Side chains at the edge of a bacterial NYN domain

A single tryptophan sits in the site studied here, on a helix near a beta strand of the target, a bacterial NYN domain-containing protein. The binder is a 77-residue miniprotein. None of these designs has been made or assayed, so every structure and every effect on binding is a prediction.

Target: MRDKETIAVFIDADNAPAQKIDKVLSELARYGVVNIRKAYGNWKNQNLKPWEDVLHEFAIQPIQQFDLTKGKNATDMALVIDVMDVLYTKDIDVICLVSSDCDFTPLVTRTLADGKFVIGFGERKAPLAFVNSWREKSTFSFC

Starting binder: NIIEELERNIESLIAAIKDDPEAKKKAEEKLEELKANRGEGSIEALQELMVDVVQYIPADSFVMFVLTKNSLSIRLV

The predicted pose of the binder on its target:
């Protein structure tokens, strides 16, 4: 008998509200134990300053991205690589993604194909784009 | 039970609709119809209603979705 699901949380700090993370974690506690907590970003950016207390308070591991030219996908790539590594090297039941960026739809689809649960948090637009694709299967959506 | 959970989530989403009274009323009526006619296919119908309703909540709403291969749940956070 499985006692509780094990959860890994991956936060795209550039597209996630720091002030909502306490609610994210309290919602996740209903589903299981959060064993991995990582947030990705260039922490030298002043736009990420609200994360300073949140990372400490909630024991979230900051993953630094030193992208001087900051490609669109540099932070996304590091996050995706870590999710895939966790899927194959750790005993994790649930992948949680915190981002309002709909670019993670292929990662969600791939994780579900492995029989894992996905929990997502974001503003309506990003979750809605993935939900509509799931509902309509192959229908293209224009965000 | 999952049917009751889906119904509660839809109620919360409908309550969040602010700018479309007709969409809100239609969603309320559809939910009551599904509650009165629970049976085979209820989960799929509730999931479809949930997806329809989420389009009408405010755009900056912070949403949680829970997905498996065969199921979907959406709620406001």
């Amino acid at each position: 008998m499985r006692d509780k699901e094990t959860i890994a949380v991956f936060i795209d700090a550039d597209n996630a509200p720091a002030q909502k993370i306490d609610k994210v974690l309290s919602e996740l506690a209903r589903y299981g134990v959060v064993n991995i907590r990582k947030a990705y970003g260039n922490w030298k950016n002043q736009n990420l300053k609200p994360w300073e207390d949140v990372l400490h308070e909630f024991a979230i591991q900051p993953i630094q991205q030193f992208d001087l030219t900051k490609g669109k996908n540099a932070t996304d790539m590091a996050l995706v690589i870590d999710v895939m590594d966790v899927l194959y090297t750790k005993d994790i039941d649930v992948i949680c993604l915190v981002s309002s960026d709909c670019d993670f739809t292929p990662l969600v689809t791939r994780t579900l194909a492995d029989g894992k649960f996905v929990i997502g948090f974001g503003e309506r637009k990003a979750p809605l784009a993935f939900v509509n694709s799931w509902r309509e299967k192959s229908t293209f959506s224009f965000c | 039970n999952i049917i009751e959970e889906l119904e509660r989530n839809i109620e919360s989403l409908i309550a969040a609709i602010k700018d479309d009274p007709e969409a809100k009323k239609k969603a309320e009526e559809k939910l009551e119809e599904l509650k009165a006619n629970r049976g085979e296919g209820s989960i799929e119908a509730l999931q479809e209603l949930m997806v329809d309703v989420v389009q009408y909540i405010p755009a900056d709403s912070f949403v949680m979705f829970v997905l498996t291969k065969n199921s979907l749940s959406i709620r406001l956070v």

The binder's first strand pairs with the target's backbone at Val118, Gly120 and Gly122. Its second strand and third helix lie alongside, reaching Trp134 and its neighbours. Mutations and numbered positions always belong to the binder, and named residues belong to the target unless stated otherwise. Each design is built on the baseline, the best design so far, and compared with it.

Q: Is the V54M design likely to gain or lose affinity?

A: Likely neither. Valine at this third-helix position only grazes Arg124 and Leu128. The longer methionine rests against both, but the added contact brings no clear benefit, and the baseline stays.

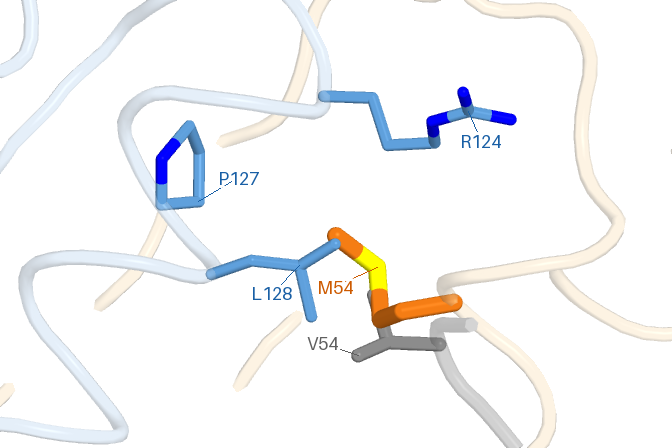
V54M beside Arg124, Pro127 and Leu128, with the old side chain gray, the new one orange and target residues blue. These views use one predicted model apiece and draw its polar contacts as dashes; the description keeps to bonds found in a majority of the models.

Q: Do V54A and M64F make the binder stick better?

A: No, predicted binding is worse. Alanine, like valine, hardly reaches Arg124 and Leu128. On the first strand, phenylalanine keeps methionine's contacts with Tyr31, Ile119 and Phe121 but loses Glu27. A rigid ring may fit less well than a flexible chain, though either mutation could be responsible.

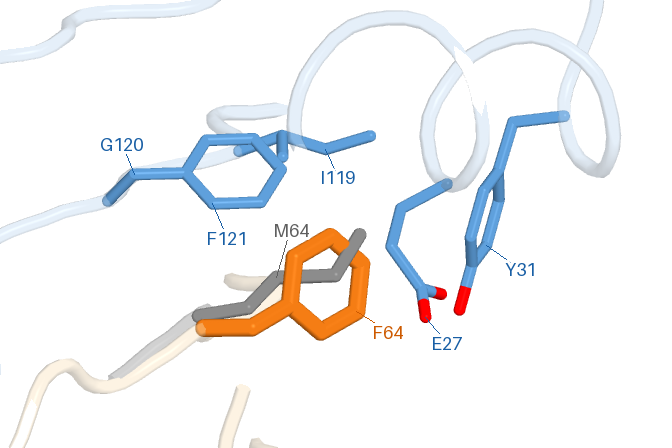
M64F with Glu27, Tyr31, Ile119 and Phe121.

Q: How do V54I and Q55R affect the favourability of binding?

A: It is predicted to be about unchanged. Isoleucine settles against Leu128. Next along the helix, arginine keeps glutamine's backbone hydrogen bond to Arg124, but leaves Leu128 and brings positive charge near Arg135. A gain and a loss may cancel. Neither mutation is kept.

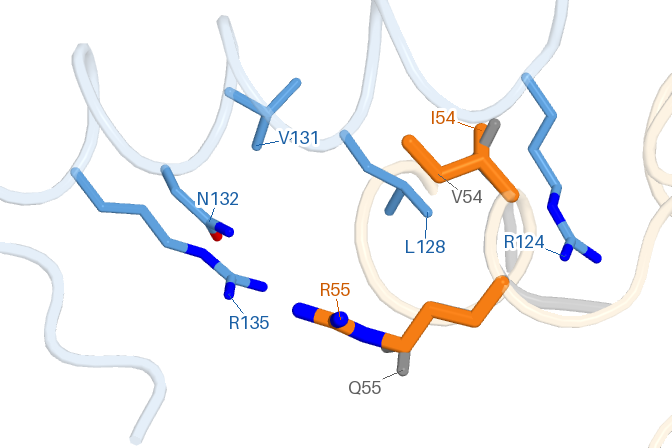
V54I and Q55R near Arg124, Leu128 and Arg135.

Q: Would F62M with I74E gain or lose affinity?

A: It would likely lose a great deal. The first-strand phenylalanine at 62 nestles among Pro17, Lys20, Val24, Phe121 and Gly122, and the second-strand isoleucine at 74 touches Val131. The mutant cannot be placed reliably, so its contacts are unknown. Removing the ring and putting a charge by a nonpolar residue are both plausible costs.

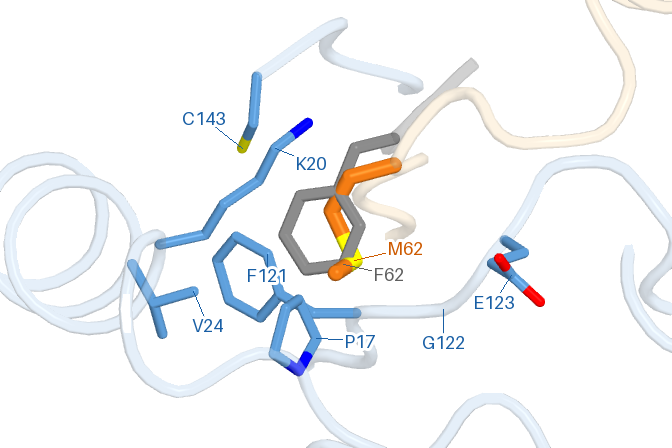
F62M with Pro17, Lys20, Val24 and Phe121.

Q: Does F65V help the binder hold on?

A: Yes, it improves predicted binding and becomes the baseline. Both side chains lie against Gly120 and Pro127, and the backbone pairing with Gly120 survives, but valine touches Val131 in place of Phe130. Small and well suited to beta strands, it probably fits this space more comfortably than a ring.

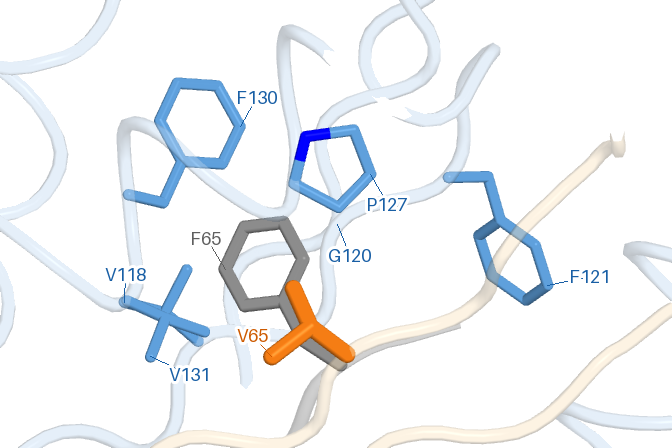
F65V among Gly120, Pro127, Phe130 and Val131.

Q: What do V54L and T68S do to the favourability of binding?

A: It goes up in the prediction, and both mutations join the baseline. Position 54 moves from Arg124 to Leu128, a natural nonpolar partner for leucine. At 68, on the first strand, serine retains threonine's contact with Phe117 and backbone hydrogen bond to Trp134. Position 74 loses touch with Val131. The credit cannot be divided between the mutations.

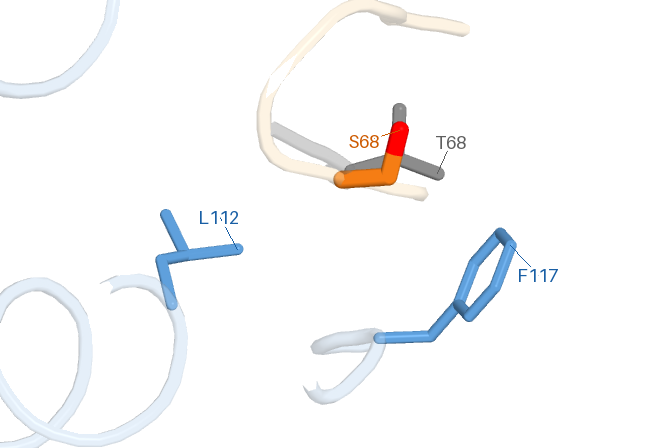
T68S beside Leu112 and Phe117.

Q: Is affinity likely to rise or fall with L54A and L72E?

A: Likely to fall. Alanine still meets Leu128, with less surface to offer. At 72, on the second strand, glutamate abandons leucine's contacts with Val131 and Trp134 for a salt bridge to Arg135. Neighbouring contacts shift too. The new charge pair apparently does not repay the nonpolar surface removed at these positions.

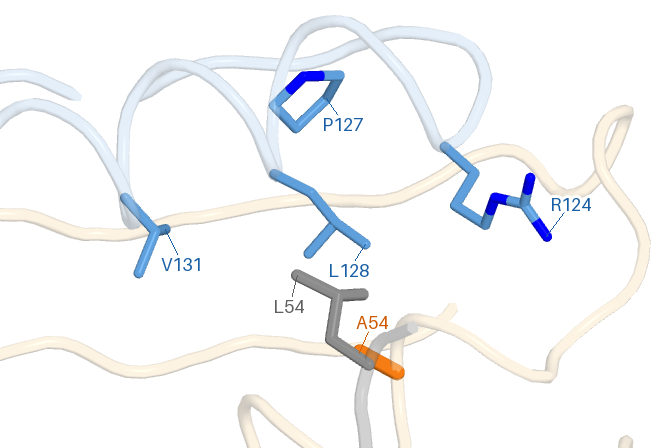
L54A with Arg124, Pro127, Leu128 and Val131.

Q: Does S68L tighten binding?

A: No, it weakens it in the model. Leucine keeps both the Phe117 contact and the backbone hydrogen bond to Trp134, so the contacts do not explain the loss. This spot may simply prefer a small or polar side chain.

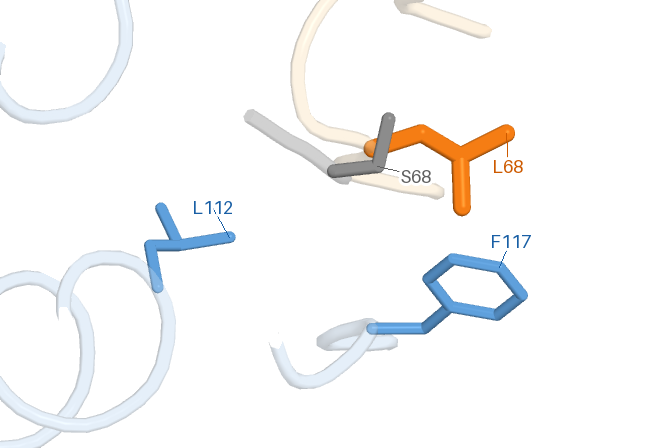
S68L beside Leu112 and Phe117.

Q: How does the favourability of binding respond to M50Q and L67M?

A: It is computed to rise, and this pair is carried forward. Position 50, in the third helix, has no lasting target contact either way. On the first strand, methionine at 67 keeps Leu112, Phe130 and the backbone pairing with Val118, gives up Trp134, and adds side-chain contact with Val108 and Val118. Its flexible chain may reach further into this hydrophobic pocket, although M50Q could contribute indirectly.

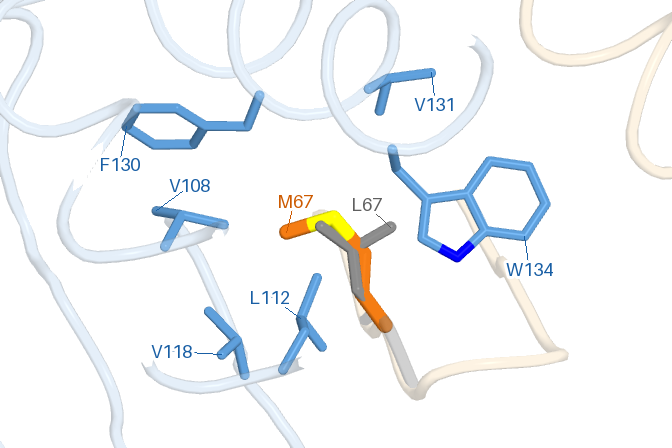
L67M among Val108, Leu112, Val118, Phe130 and Trp134.

Q: Should N1S with Q47M gain or lose affinity?

A: Affinity probably holds. The binder's first residue stays clear of the target. In the third helix, methionine at 47 leans on Trp134, which glutamine only brushed, yet this brings no evident gain. The baseline is unchanged.

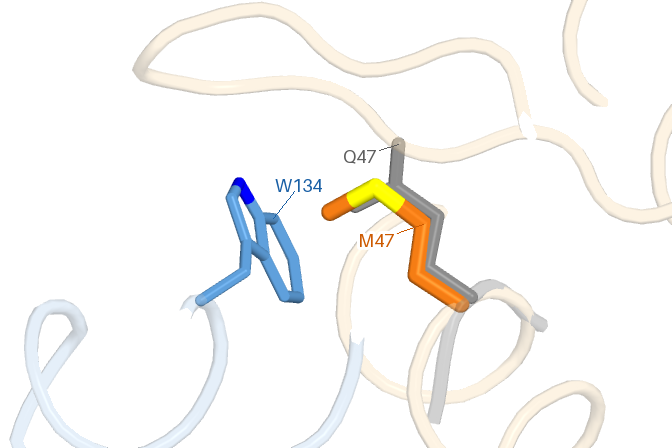
Q47M next to Trp134.

Q: Do L54T and L72F improve the binder's grip?

A: No, the predicted grip weakens. Threonine touches Arg124 and Leu128 but is smaller and more polar than leucine. Phenylalanine at 72 keeps Val131 and trades Trp134 for Arg135. The binder's Asp52 loses its salt bridge to Arg135, while positions 51 and 55 lose Val131 and Leu128 respectively, suggesting that the third helix is displaced.

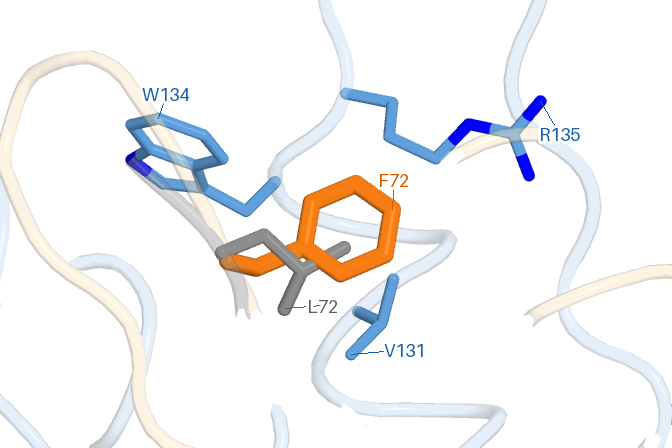
L72F with Val131, Trp134 and Arg135.

Q: What happens to the favourability of binding with R75E and V77M?

A: It is predicted to stay about level, so neither is adopted. Arginine at 75, on the second strand, forms a salt bridge with Glu27 and a hydrogen bond with Tyr31, though it sits near Arg30. Glutamate loses those bonds and faces Glu27 with like charge. The terminal methionine keeps Lys23 and Phe121, drops a backbone hydrogen bond to Lys20 and adds contact with Glu27, perhaps compensating.

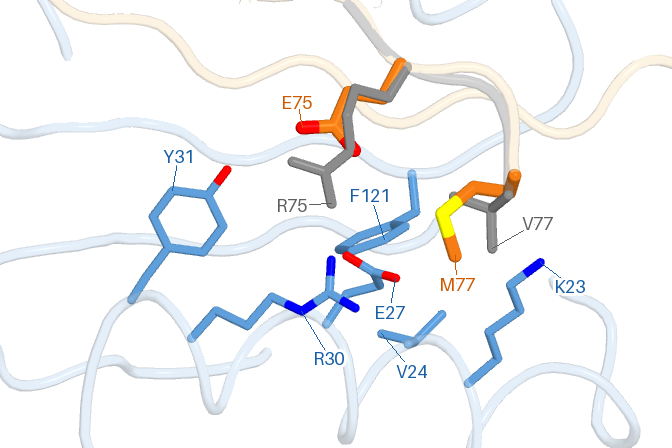
R75E and V77M near Lys23, Glu27, Arg30, Tyr31 and Phe121.

Q: Which way is affinity likely to move with F62D and S71K?

A: It is likely to drop sharply. Aspartate forms salt bridges with Lys20 and Lys23, but loses Pro17, Val24 and Gly122 and sits near the negative Glu123. Position 71, on the second strand, only skims the target either way. The likelier cause is that a short, charged side chain cannot fill the ring's pocket.

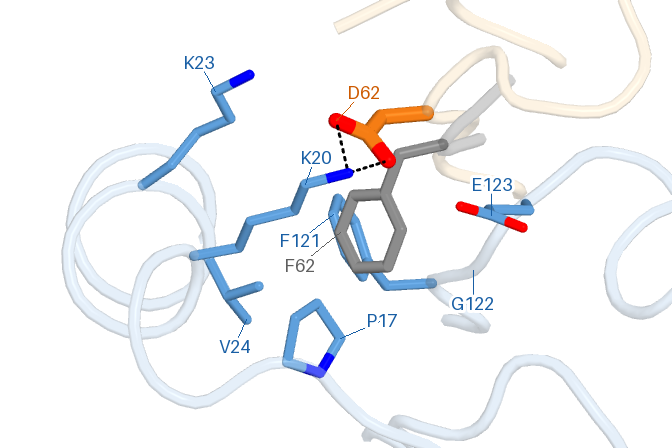
F62D with Pro17, Lys20, Lys23, Val24 and Glu123.

Q: Does D60H make the binder stick better?

A: No, predicted binding stays roughly where it was. In the loop before the first strand, histidine touches and hydrogen-bonds to Glu123, which aspartate hardly reached. Such a bond may gain little over bonding with water. The baseline stands.

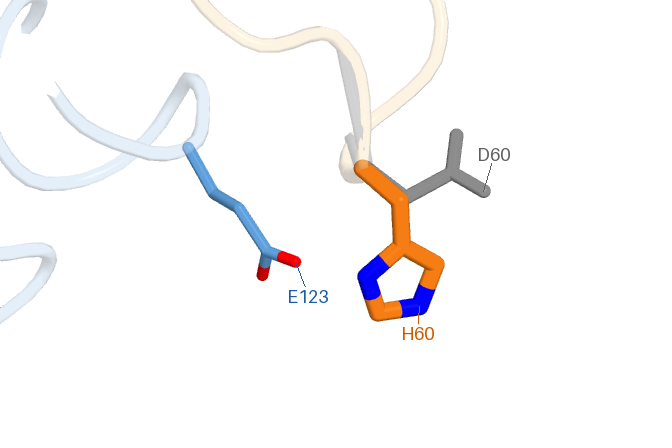
D60H beside Glu123.

Q: How is the favourability of binding affected by I57F and F62R?

A: It falls steeply in the prediction. At loop position 57, phenylalanine keeps the backbone hydrogen bond to Arg124 but loses isoleucine's snug contact with it. Arginine at 62 retains Pro17 and Gly122 and bonds to Ser100, while leaving Lys20, Val24 and Phe121. The binder's Val51 and Asp52 also part from Arg135. Both mutations could be costly.

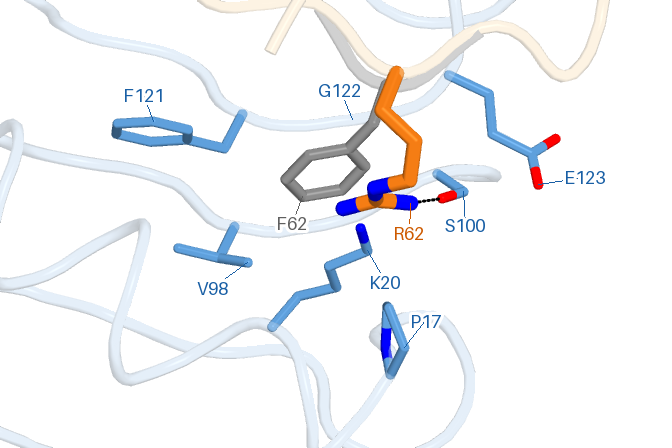
F62R with Pro17, Lys20, Ser100, Phe121 and Gly122.

Q: Is the design with V65I and R75E likely to gain or lose affinity?

A: Likely to lose it. Isoleucine makes the same contacts as valine. Glutamate finds a salt bridge with Arg30, but again gives up arginine's bonds and sits near Glu27. R75E was tolerated alongside V77M, so either isoleucine crowds its space or that methionine was masking a cost.

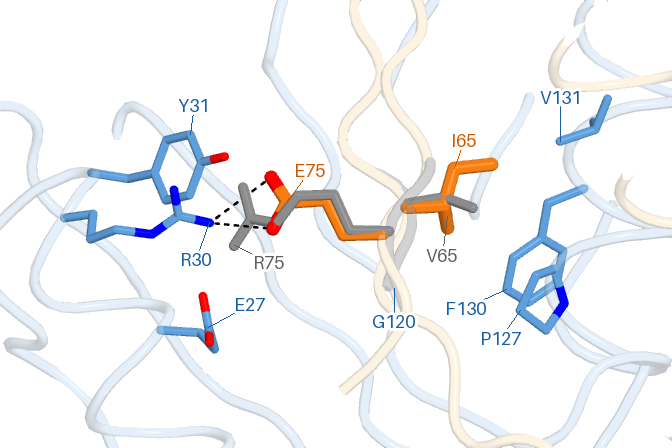
V65I and R75E with Glu27, Arg30, Gly120, Pro127 and Val131.

Q: Do E48R and L72F strengthen binding?

A: No, predicted binding is much worse. The third-helix glutamate at 48 pairs with Arg135, whereas arginine there makes no lasting contact. Phenylalanine at 72 again loses Trp134, and the salt bridge from the binder's Asp52 again breaks. Stripping Arg135 of its acidic partners may explain why this loss exceeds that of the earlier L72F design.

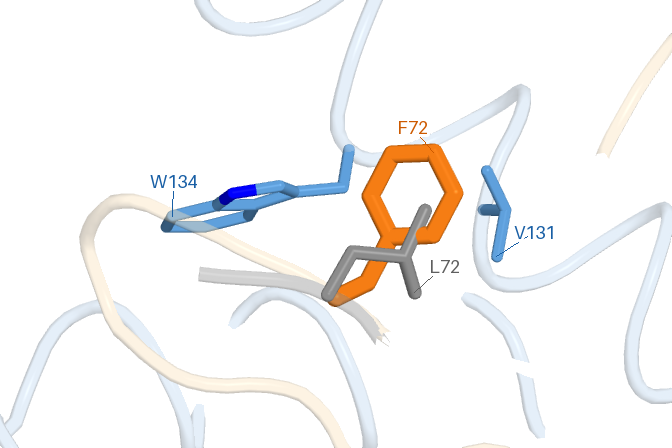
L72F beside Val131 and Trp134.

Q: Does binding become more or less favourable with V63M and R75D?

A: Less favourable, by prediction. Methionine at 63 keeps the strand pairing with Gly122 and the Pro127 contact, and adds Arg124, while the binder's Ile57 stops resting on Arg124. The short aspartate at 75 loses the bonds to Glu27 and Tyr31 and finds no replacement. Either change could account for the decline.

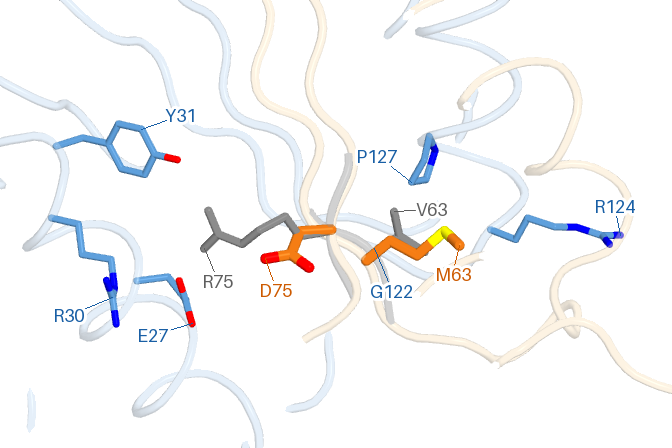
V63M and R75D with Glu27, Tyr31, Gly122, Arg124 and Pro127.

Q: Would L54K with I57F gain or lose affinity?

A: It is expected to lose heavily. Lysine lies along Leu128 and Val131 and hydrogen-bonds to Asn132, but brings charge to a nonpolar patch. Phenylalanine again fails to rest on Arg124. The backbone bond from position 59 to Arg124 and the salt bridge from 52 to Arg135 disappear, suggesting a disturbed helix and loop.

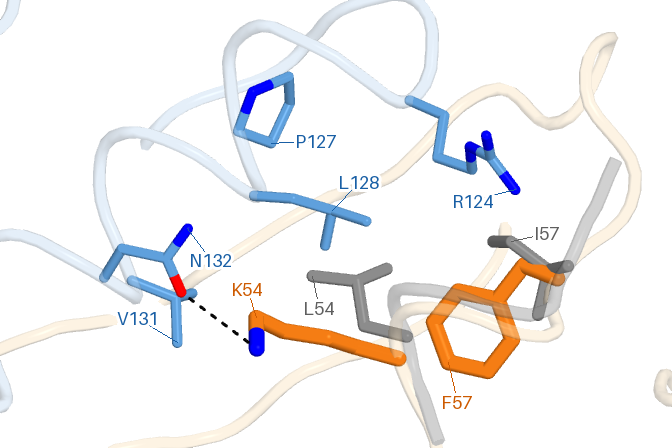
L54K and I57F near Arg124, Leu128, Val131 and Asn132.

The best design carries M50Q, V54L, F65V, L67M and T68S. Its modelled interface is confident, and it is predicted to bind far better than the start.

Final binder: NIIEELERNIESLIAAIKDDPEAKKKAEEKLEELKANRGEGSIEALQELQVDVLQYIPADSFVMVVMSKNSLSIRLV

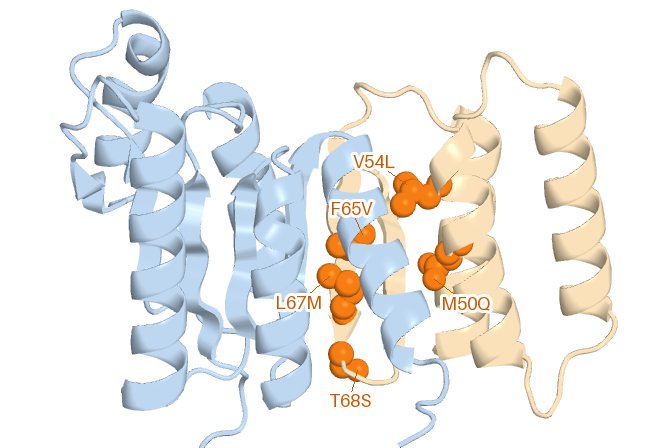
The final complex, with the target pale blue, the binder pale orange and side chains changed from the start as orange spheres.

The predictions favour a binder strand paired with Val118, Gly120 and Gly122, carrying side chains matched to the space available: phenylalanine at 62 between Pro17, Val24 and Phe121, a compact valine at 65, methionine at 67 reaching Val108, and a small serine at 68. Around it, they favour leucine at 54 against Leu128, isoleucine at 57 against Arg124, leucine at 72 against Val131 and Trp134, and acidic residues at 48 and 52 for Arg135. Arginine at 75 complements Glu27 but appears replaceable in some settings.

They disfavour bulk at 65 and 68 and, on the less direct evidence of paired mutations, losing the ring at 62, adding one at 57 or 72, and putting small or charged residues at 54. New salt bridges do not appear to make up for lost hydrophobic packing, and extra contacts at 47 and 60 bring no clear predicted gain.